Designing a minibinder against NADH-quinone oxidoreductase subunit C

A tryptophan, with its broad indole ring and a ring NH able to donate a hydrogen bond, is the most distinctive residue of this site. It sits in a helix of the target, bacterial NADH-quinone oxidoreductase subunit C.

Target sequence: MKPEEIYEVLTKQFSENVLNFDTELAGDPSIHVTPSAIADVCQYLAETDSLAFDSLMCLSGLDLNANDEEFAVVYHIHSMRHRHSVVIKALIPKTNPHLPSVSHIWKTADWHEREAYDLYGIFFEGHNDLRRILLPDDWEGYPLRKDYKEPEFYRGMRVPY

Starting binder, 63 residues: DDRILVLEALKNGKLIEFDYDEEDDILRRVFAVKYKGKNYEVTIIMGYVKDEPQPEVEIEEVN

Co-folded model of the target and the binder:
Amino acid sequence: MKPEEIYEVLTKQFSENVLNFDTELAGDPSIHVTPSAIADVCQYLAETDSLAFDSLMCLSGLDLNANDEEFAVVYHIHSMRHRHSVVIKALIPKTNPHLPSVSHIWKTADWHEREAYDLYGIFFEGHNDLRRILLPDDWEGYPLRKDYKEPEFYRGMRVPY
Amino acid sequence: DDRILVLEALKNGKLIEFDYDEEDDILRRVFAVKYKGKNYEVTIIMGYVKDEPQPEVEIEEVN
Repeated sequence: MKPEEIYEVLTKQFSENVLNFDTELAGDPSIHVTPSAIADVCQYLAETDSLAFDSLMCLSGLDLNANDEEFAVVYHIHSMRHRHSVVIKALIPKTNPHLPSVSHIWKTADWHEREAYDLYGIFFEGHNDLRRILLPDDWEGYPLRKDYKEPEFYRGMRVPY
Repeated sequence: DDRILVLEALKNGKLIEFDYDEEDDILRRVFAVKYKGKNYEVTIIMGYVKDEPQPEVEIEEVN
């Protein structure tokens, strides 16, 4: 099933919670959903036999140039059974970045969400153990945010621009 | 330091390999990334040790 067809299915099922189909983002089309519906949408994508999205390949935050007030949270999901993929996107406020966890849907979301928390500081509601996973516990800040300044020195090595 | 390349791969890298071993719950991702004029392949392997997610990272400079 192609992303356009998946968009039509989701629009029919979730109505106003499916906001648009974005073809302008970096060559990969994305389905924009409201943050509060992300878990229900993902559950439907996983459970519906014609969709059967069984793999979360990547979960990332995006700090978009055109939007100073919101992060995009982007889910790259795949069906091993149907060999099809889709990108789901939600926008959340930077000042209180949170949305429901999908860790009950895909086992790998446990650490994907910890990765996004670690790097962007996005809080996933309902995650059982949300803490840093890639960076040391004493690391300052969230290094994939745009306003993050790289350390000048780390372990005695200069980090040039 | 390898940490900077991991961050660059996750921020700007292109996912070129994805492999999920459902039986063992091991996810392997390989990112192609260019940093300071050099090309790298950054492999991030997530698996479980005693029910805890345990990341491993491998970095290879490529031509």

That tryptophan is the target's Trp111. All structures and binding effects described here come from computation, and none is an experimental finding. The starting design cannot be placed on the target with confidence. Each candidate adds mutations to the best design so far and is compared with it.

1. L7A shortens a leucine in the binder's first helix, and R29N removes a positive charge from its second strand. Neither old residue has reliably known contacts. Is this candidate predicted to bind less or more avidly than the starting design? Result: Less avidly, though the comparison is uncertain because neither design has a dependable placement. No contacts are available to explain the drop, and both mutations are set aside.

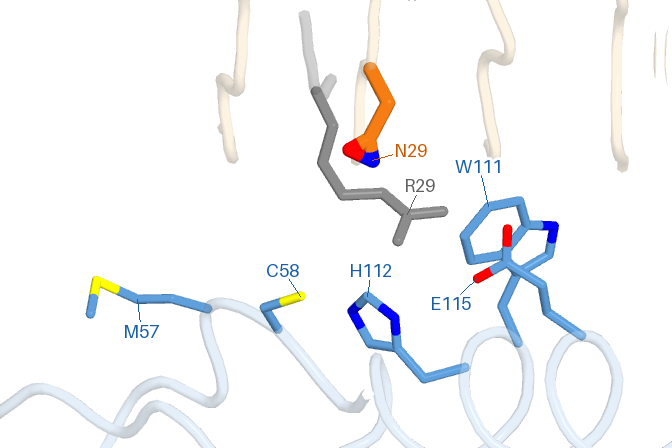
R29N near the target's Trp111, His112 and Glu115, with the old side chain in gray, the new one in orange and target residues in blue. The close-ups each come from a single predicted structure, whose polar contacts are dashed; only those that persist from model to model count as bonds in the text.

2. P55S replaces a proline in the binder's fourth strand, again with no known contacts. Can this candidate out-bind the starting design in the model? Result: Yes, by a wide margin, and the binder now takes a definite position. Ser55 rests against the target's Ile133 and hydrogen-bonds to its backbone. Serine probably helps by offering a small polar group to an exposed stretch of main chain, and losing the rigid proline may also let the strand settle. This becomes the best design so far.

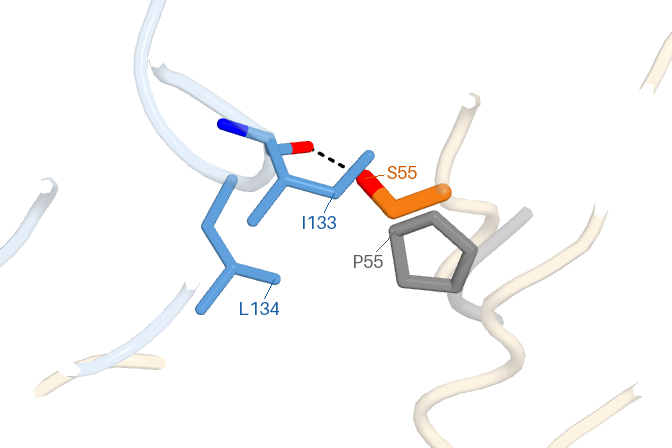
P55S beside the target's Ile133 and Leu134.

3. Y20F removes the hydroxyl from Tyr20, which lies in the binder's first strand against the target's Lys107 and Thr108. Does it disrupt the predicted association? Result: Yes, severely, and the binder loses its defined position. The ring alone is evidently not enough. Tyr20 shows no hydrogen bond to the target, so the contacts do not explain why the hydroxyl matters. Tyr20 stays.

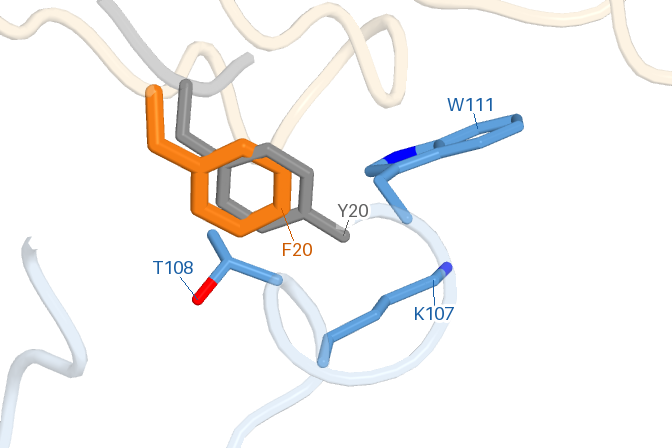
Y20F with the target's Lys107, Thr108 and Trp111.

4. Y20D puts a short, acidic side chain in place of the same tyrosine, next to the target's Lys107 and Thr108. In which direction does predicted affinity shift? Result: Sharply downward, with no reliable model of the complex. Aspartate could in principle pair with lysine, but it seems a poor substitute for the tyrosine's reach and flat surface. The mutation is discarded.

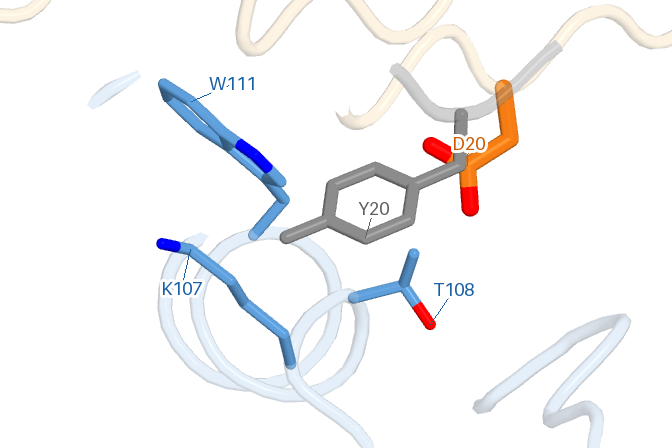
Y20D with the target's Lys107, Thr108 and Trp111.

5. L27N makes a polar residue of Leu27, which sits in the binder's second strand and touches the target's Trp111. Is it true that this would impair modelled recognition? Result: True, and greatly; the candidate can no longer be placed with confidence. Asparagine is close to leucine in size, so the likely problem is an amide where the indole favors a nonpolar neighbor. Leu27 is retained.

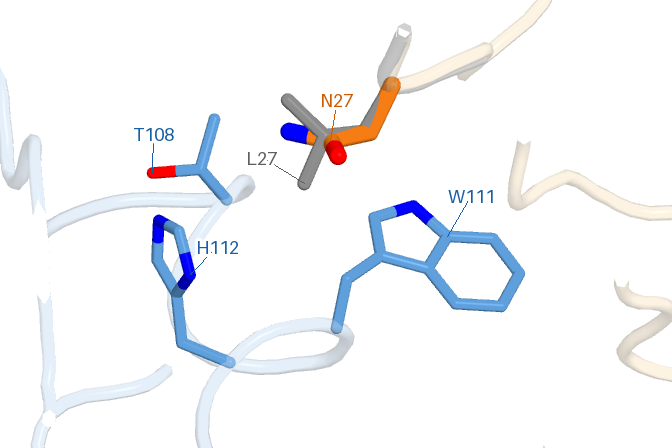
L27N, overlaid on the earlier design's pose, with the target's Thr108, Trp111 and His112.

6. D25L replaces the binder's second-strand Asp25, which touches and hydrogen-bonds to the target's Trp111. E52D shortens the fourth-strand Glu52, which forms a salt bridge with the target's Arg131. Does the pair do anything to predicted binding? Result: Yes, it weakens it. Leu25 contacts Lys107 instead of Trp111, and Asp52 only grazes Arg131. The binder's Leu7 gains the target's Leu135, but Arg3 leaves Trp139, Tyr20 leaves Lys107, and Tyr48 loses its hydrogen bond to Arg114. Each mutation gives up a polar interaction, so either could be responsible. Neither is kept.

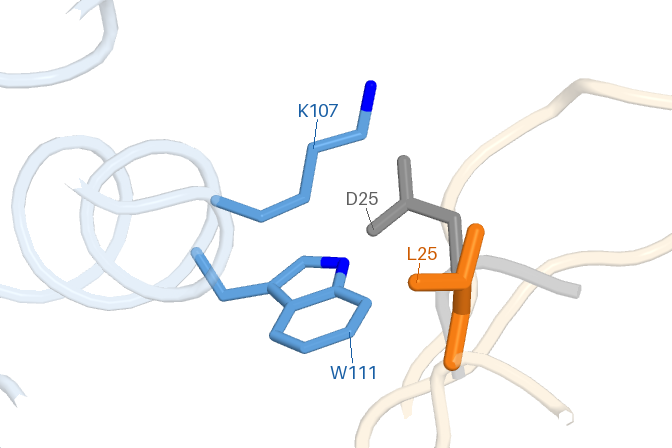
D25L with the target's Lys107 and Trp111.

7. Y20W enlarges the binder's ring beside the target's Lys107 and Thr108. Y48L replaces a third-strand tyrosine that touches the target's Trp111 and hydrogen-bonds to Arg114. Should this candidate bind less or more avidly than the best design so far? Result: Far less avidly, the model predicts, and its placement becomes uncertain. Tryptophan may fit poorly at position 20, or leucine may miss what the ring at 48 provides. The effects cannot be separated, and both mutations are dropped.

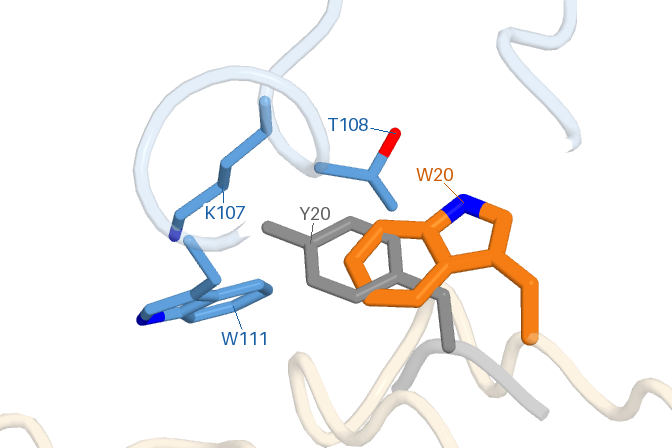
Y20W with the target's Lys107, Thr108 and Trp111.

8. D25V alone changes the binder's aspartate that hydrogen-bonds to the target's Trp111. Can this candidate out-bind the best design so far? Result: No, it is predicted to fall far short, with no settled binding position. Valine suits strands but its side chain cannot accept a hydrogen bond. Together with the leucine in candidate 6, this suggests that a nonpolar side chain cannot replace the polar link to Trp111. Asp25 remains.

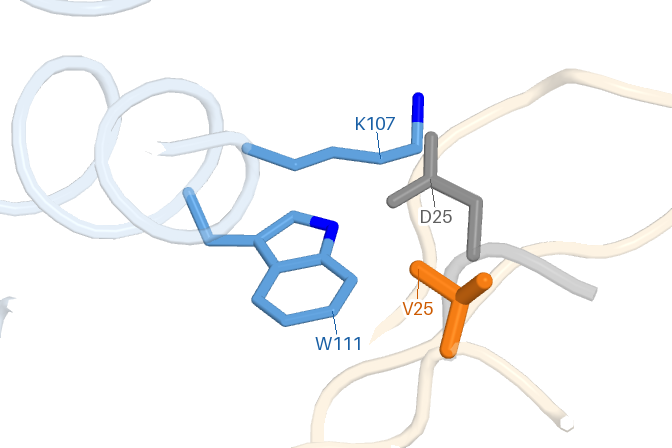
D25V with the target's Lys107 and Trp111.

9. Y20Q puts a flexible amide in place of the binder's tyrosine at the target's Lys107 and Thr108. G47Y adds a large ring to the third strand, where glycine only brushes the target's Trp111. Do they disrupt association in the model? Result: Yes, badly, leaving no trustworthy arrangement of the two chains. Losing Tyr20 may be enough, given the earlier single mutations, though crowding at position 47 could contribute. Neither mutation goes forward.

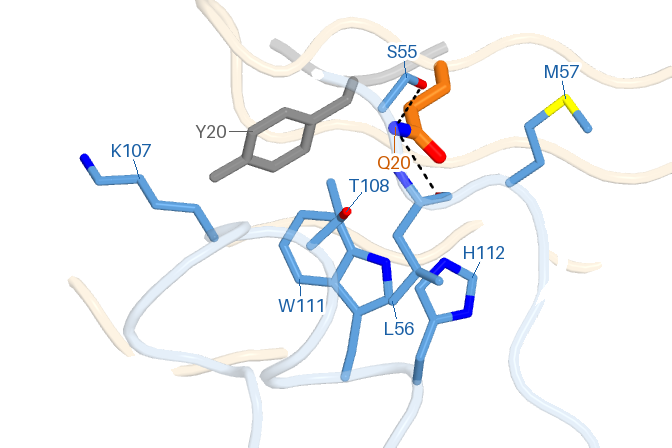
Y20Q with nearby target residues, including Met57, Lys107, Thr108 and Trp111.

10. S55L swaps in leucine for the binder's serine that touches the target's Ile133 and bonds to its backbone. Which way is affinity expected to move? Result: Steeply downward, and the binder again lacks a clear position. Leucine restores no proline-like rigidity, yet it fares poorly, so escaping proline is probably only part of serine's advantage. Its hydroxyl, its small size or both seem to matter. Ser55 stays.

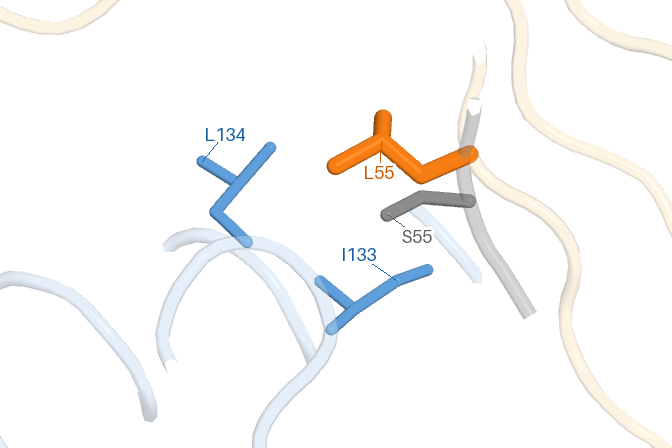
S55L beside the target's Ile133 and Leu134.

11. R3L replaces an arginine in the binder's first helix that lies against the target's Pro136 and Trp139. Y48H changes the tyrosine that touches the target's Trp111 and hydrogen-bonds to Arg114. Would it be true to say that predicted recognition suffers? Result: Not true; it improves. Leu3 contacts Leu135 and Trp139, a nonpolar patch that plausibly suits leucine better than a charged residue. His48 keeps a ring against Trp111 without the bond to Arg114, so that bond appears dispensable here. Neither mutation can take sole credit, and both enter the best design so far.

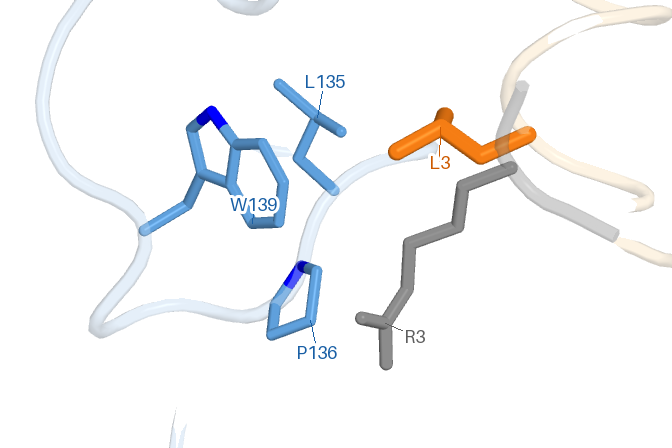
R3L with the target's Leu135, Pro136 and Trp139.

12. L27I reshapes the binder's leucine against the target's Trp111, while R29K changes the arginine that forms a salt bridge with the target's Glu115. Do these conservative mutations affect computed binding at all? Result: Yes, they weaken it greatly. Ile27 touches Trp111 and Thr108, and Lys29 keeps the salt bridge. Elsewhere, the binder's Leu7 loses the target's Leu119 and Leu144, Leu10 moves from Glu115 to Leu119, and Phe18 gains His112. A shift in the binder's helix may be the cost, but the local contacts do not explain so large a drop. Both mutations are discarded.

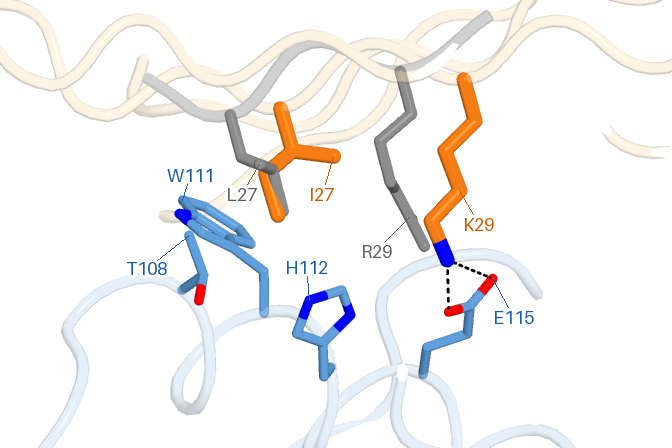
L27I and R29K with the target's Thr108, Trp111, His112 and Glu115.

13. L3F puts an aromatic ring in place of the binder's leucine at the target's Leu135 and Trp139. Is binding predicted to be less or more avid? Result: About equally avid. Phe3 keeps Leu135 and exchanges Trp139 for Pro143. This patch seems to accept either nonpolar shape without rewarding extra bulk, and Leu3 is kept.

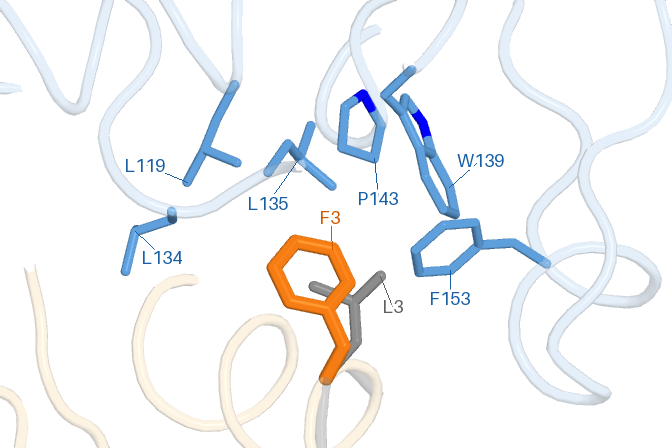
L3F with nearby target residues, including Leu135, Trp139 and Pro143.

14. F18I replaces a ring in the binder's first strand that rests on the target's Met57. Can the candidate out-bind the best design so far? Result: No, the prediction is roughly a tie. Ile18 still touches Met57, which suggests that this contact needs nonpolar surface but not necessarily a ring. Phe18 remains.

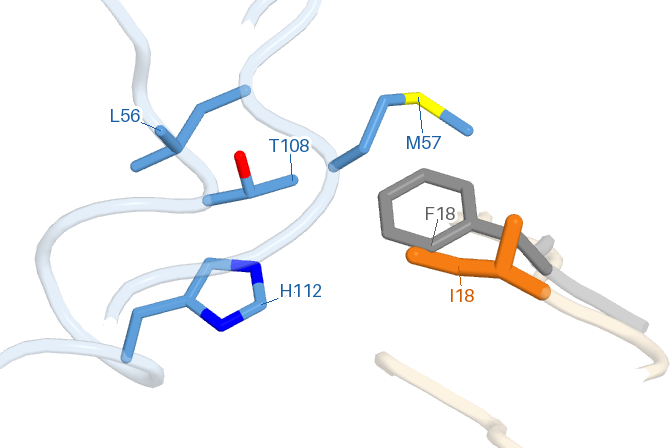
F18I with the target's Leu56, Met57, Thr108 and His112.

15. D25I replaces the binder's aspartate bonded to the target's Trp111. P53I replaces a fourth-strand proline that contacts the target's Trp111, Arg114 and Arg131. Is the modelled association disrupted? Result: Yes, heavily, and no dependable placement remains. Isoleucine at 25 lacks a hydrogen-bond acceptor in its side chain, just as valine and leucine do, which could account for the loss. The separate effect of P53I is unknown. Both mutations are left behind.

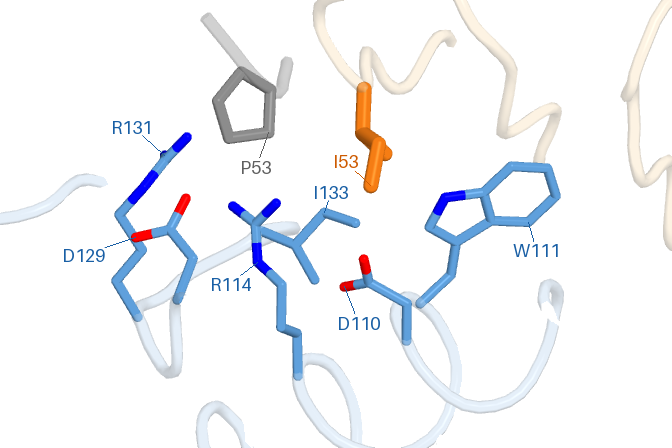
P53I with nearby target residues, including Trp111, Arg114, Arg131 and Ile133.

16. D1S changes the binder's first residue, which has no steady contact with the target. M46Y replaces a third-strand methionine lying among the target's Trp111, Glu115, Ile133 and Leu134. Which way does predicted affinity go? Result: Strongly upward. Tyr46 keeps those neighbors and adds a hydrogen bond to Glu115, although the binder's Pro53 loses touch with Arg131. Ser1 still makes no steady contact. A ring tipped with a hydroxyl suits this mix of nonpolar and acidic residues, making Tyr46 the likelier cause, though it is not tested alone. Both mutations join the best design so far.

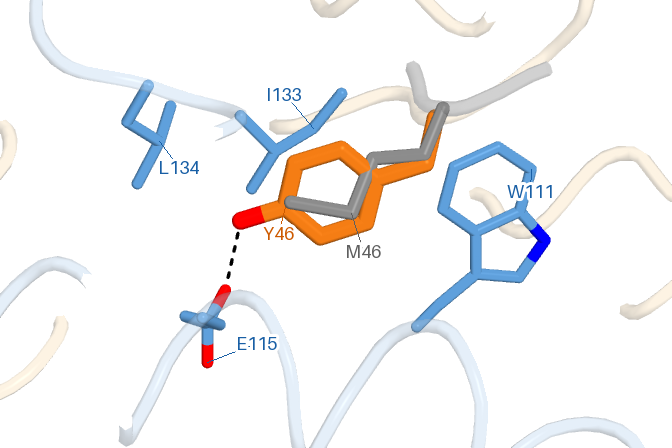
M46Y with the target's Trp111, Glu115, Ile133 and Leu134.

17. L15I alters a leucine in the binder's first strand that touches the target's Met57, and L27F enlarges the leucine against the target's Trp111. Is it true that these would impair predicted recognition? Result: Not true; it stays about steady. Ile15 makes only faint contact with Met57, while Phe27 reaches Thr108 and His112 as well as Trp111. The binder's Pro53 regains the target's Arg131, and Arg29 loses His112. The gains and losses may cancel, and neither mutation is adopted.

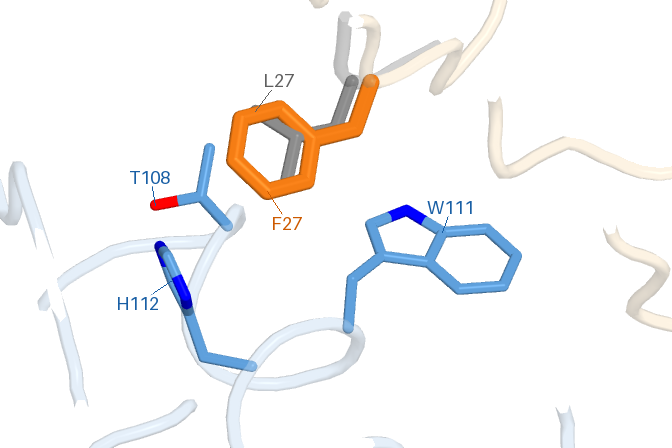
L27F with the target's Thr108, Trp111 and His112.

The best design overall is candidate 16, which carries D1S, R3L, M46Y, Y48H and P55S. It is predicted to bind far better than the starting design, with a confidently modelled interface.

Final sequence: SDLILVLEALKNGKLIEFDYDEEDDILRRVFAVKYKGKNYEVTIIYGHVKDEPQSEVEIEEVN

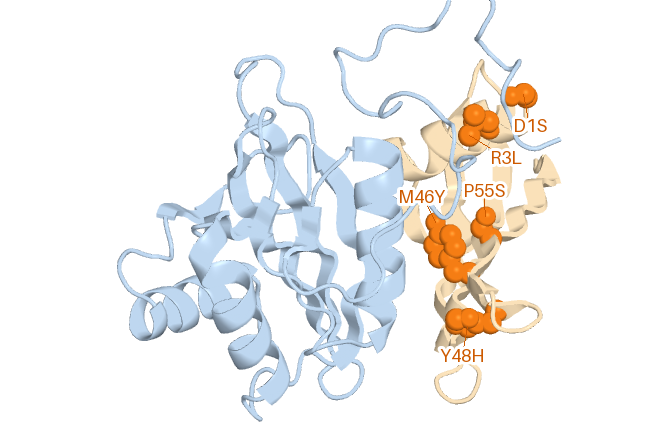
The whole final complex, with the target in pale blue, the binder in pale orange and side chains that differ from the start as orange spheres.

The predictions favor a binder that surrounds the target's Trp111. The binder's Asp25 supplies hydrogen bonding, while Leu27, Tyr46, His48 and Pro53 supply rings and nonpolar surface. Beside that cluster, the target's Glu115 takes a salt bridge from Arg29 and a hydrogen bond from Tyr46. The models also favor a small, polar serine at binder position 55 for the backbone of the target's Ile133, and tyrosine specifically at position 20 against Lys107 and Thr108.

Around this center, the predictions favor nonpolar side chains. The binder's Leu3, Val6 and Leu7 cover the target's Leu119, Leu134, Leu135, Trp139, Pro143 and Leu144, while Leu15 and Phe18 cover Met57. Positions 3 and 18 each tolerate another nonpolar shape. The changes to avoid, as modelled, are replacing Tyr20, making position 25 nonpolar, putting asparagine at 27, using proline or leucine at 55, and combining L27I with R29K, however conservative that pair looks.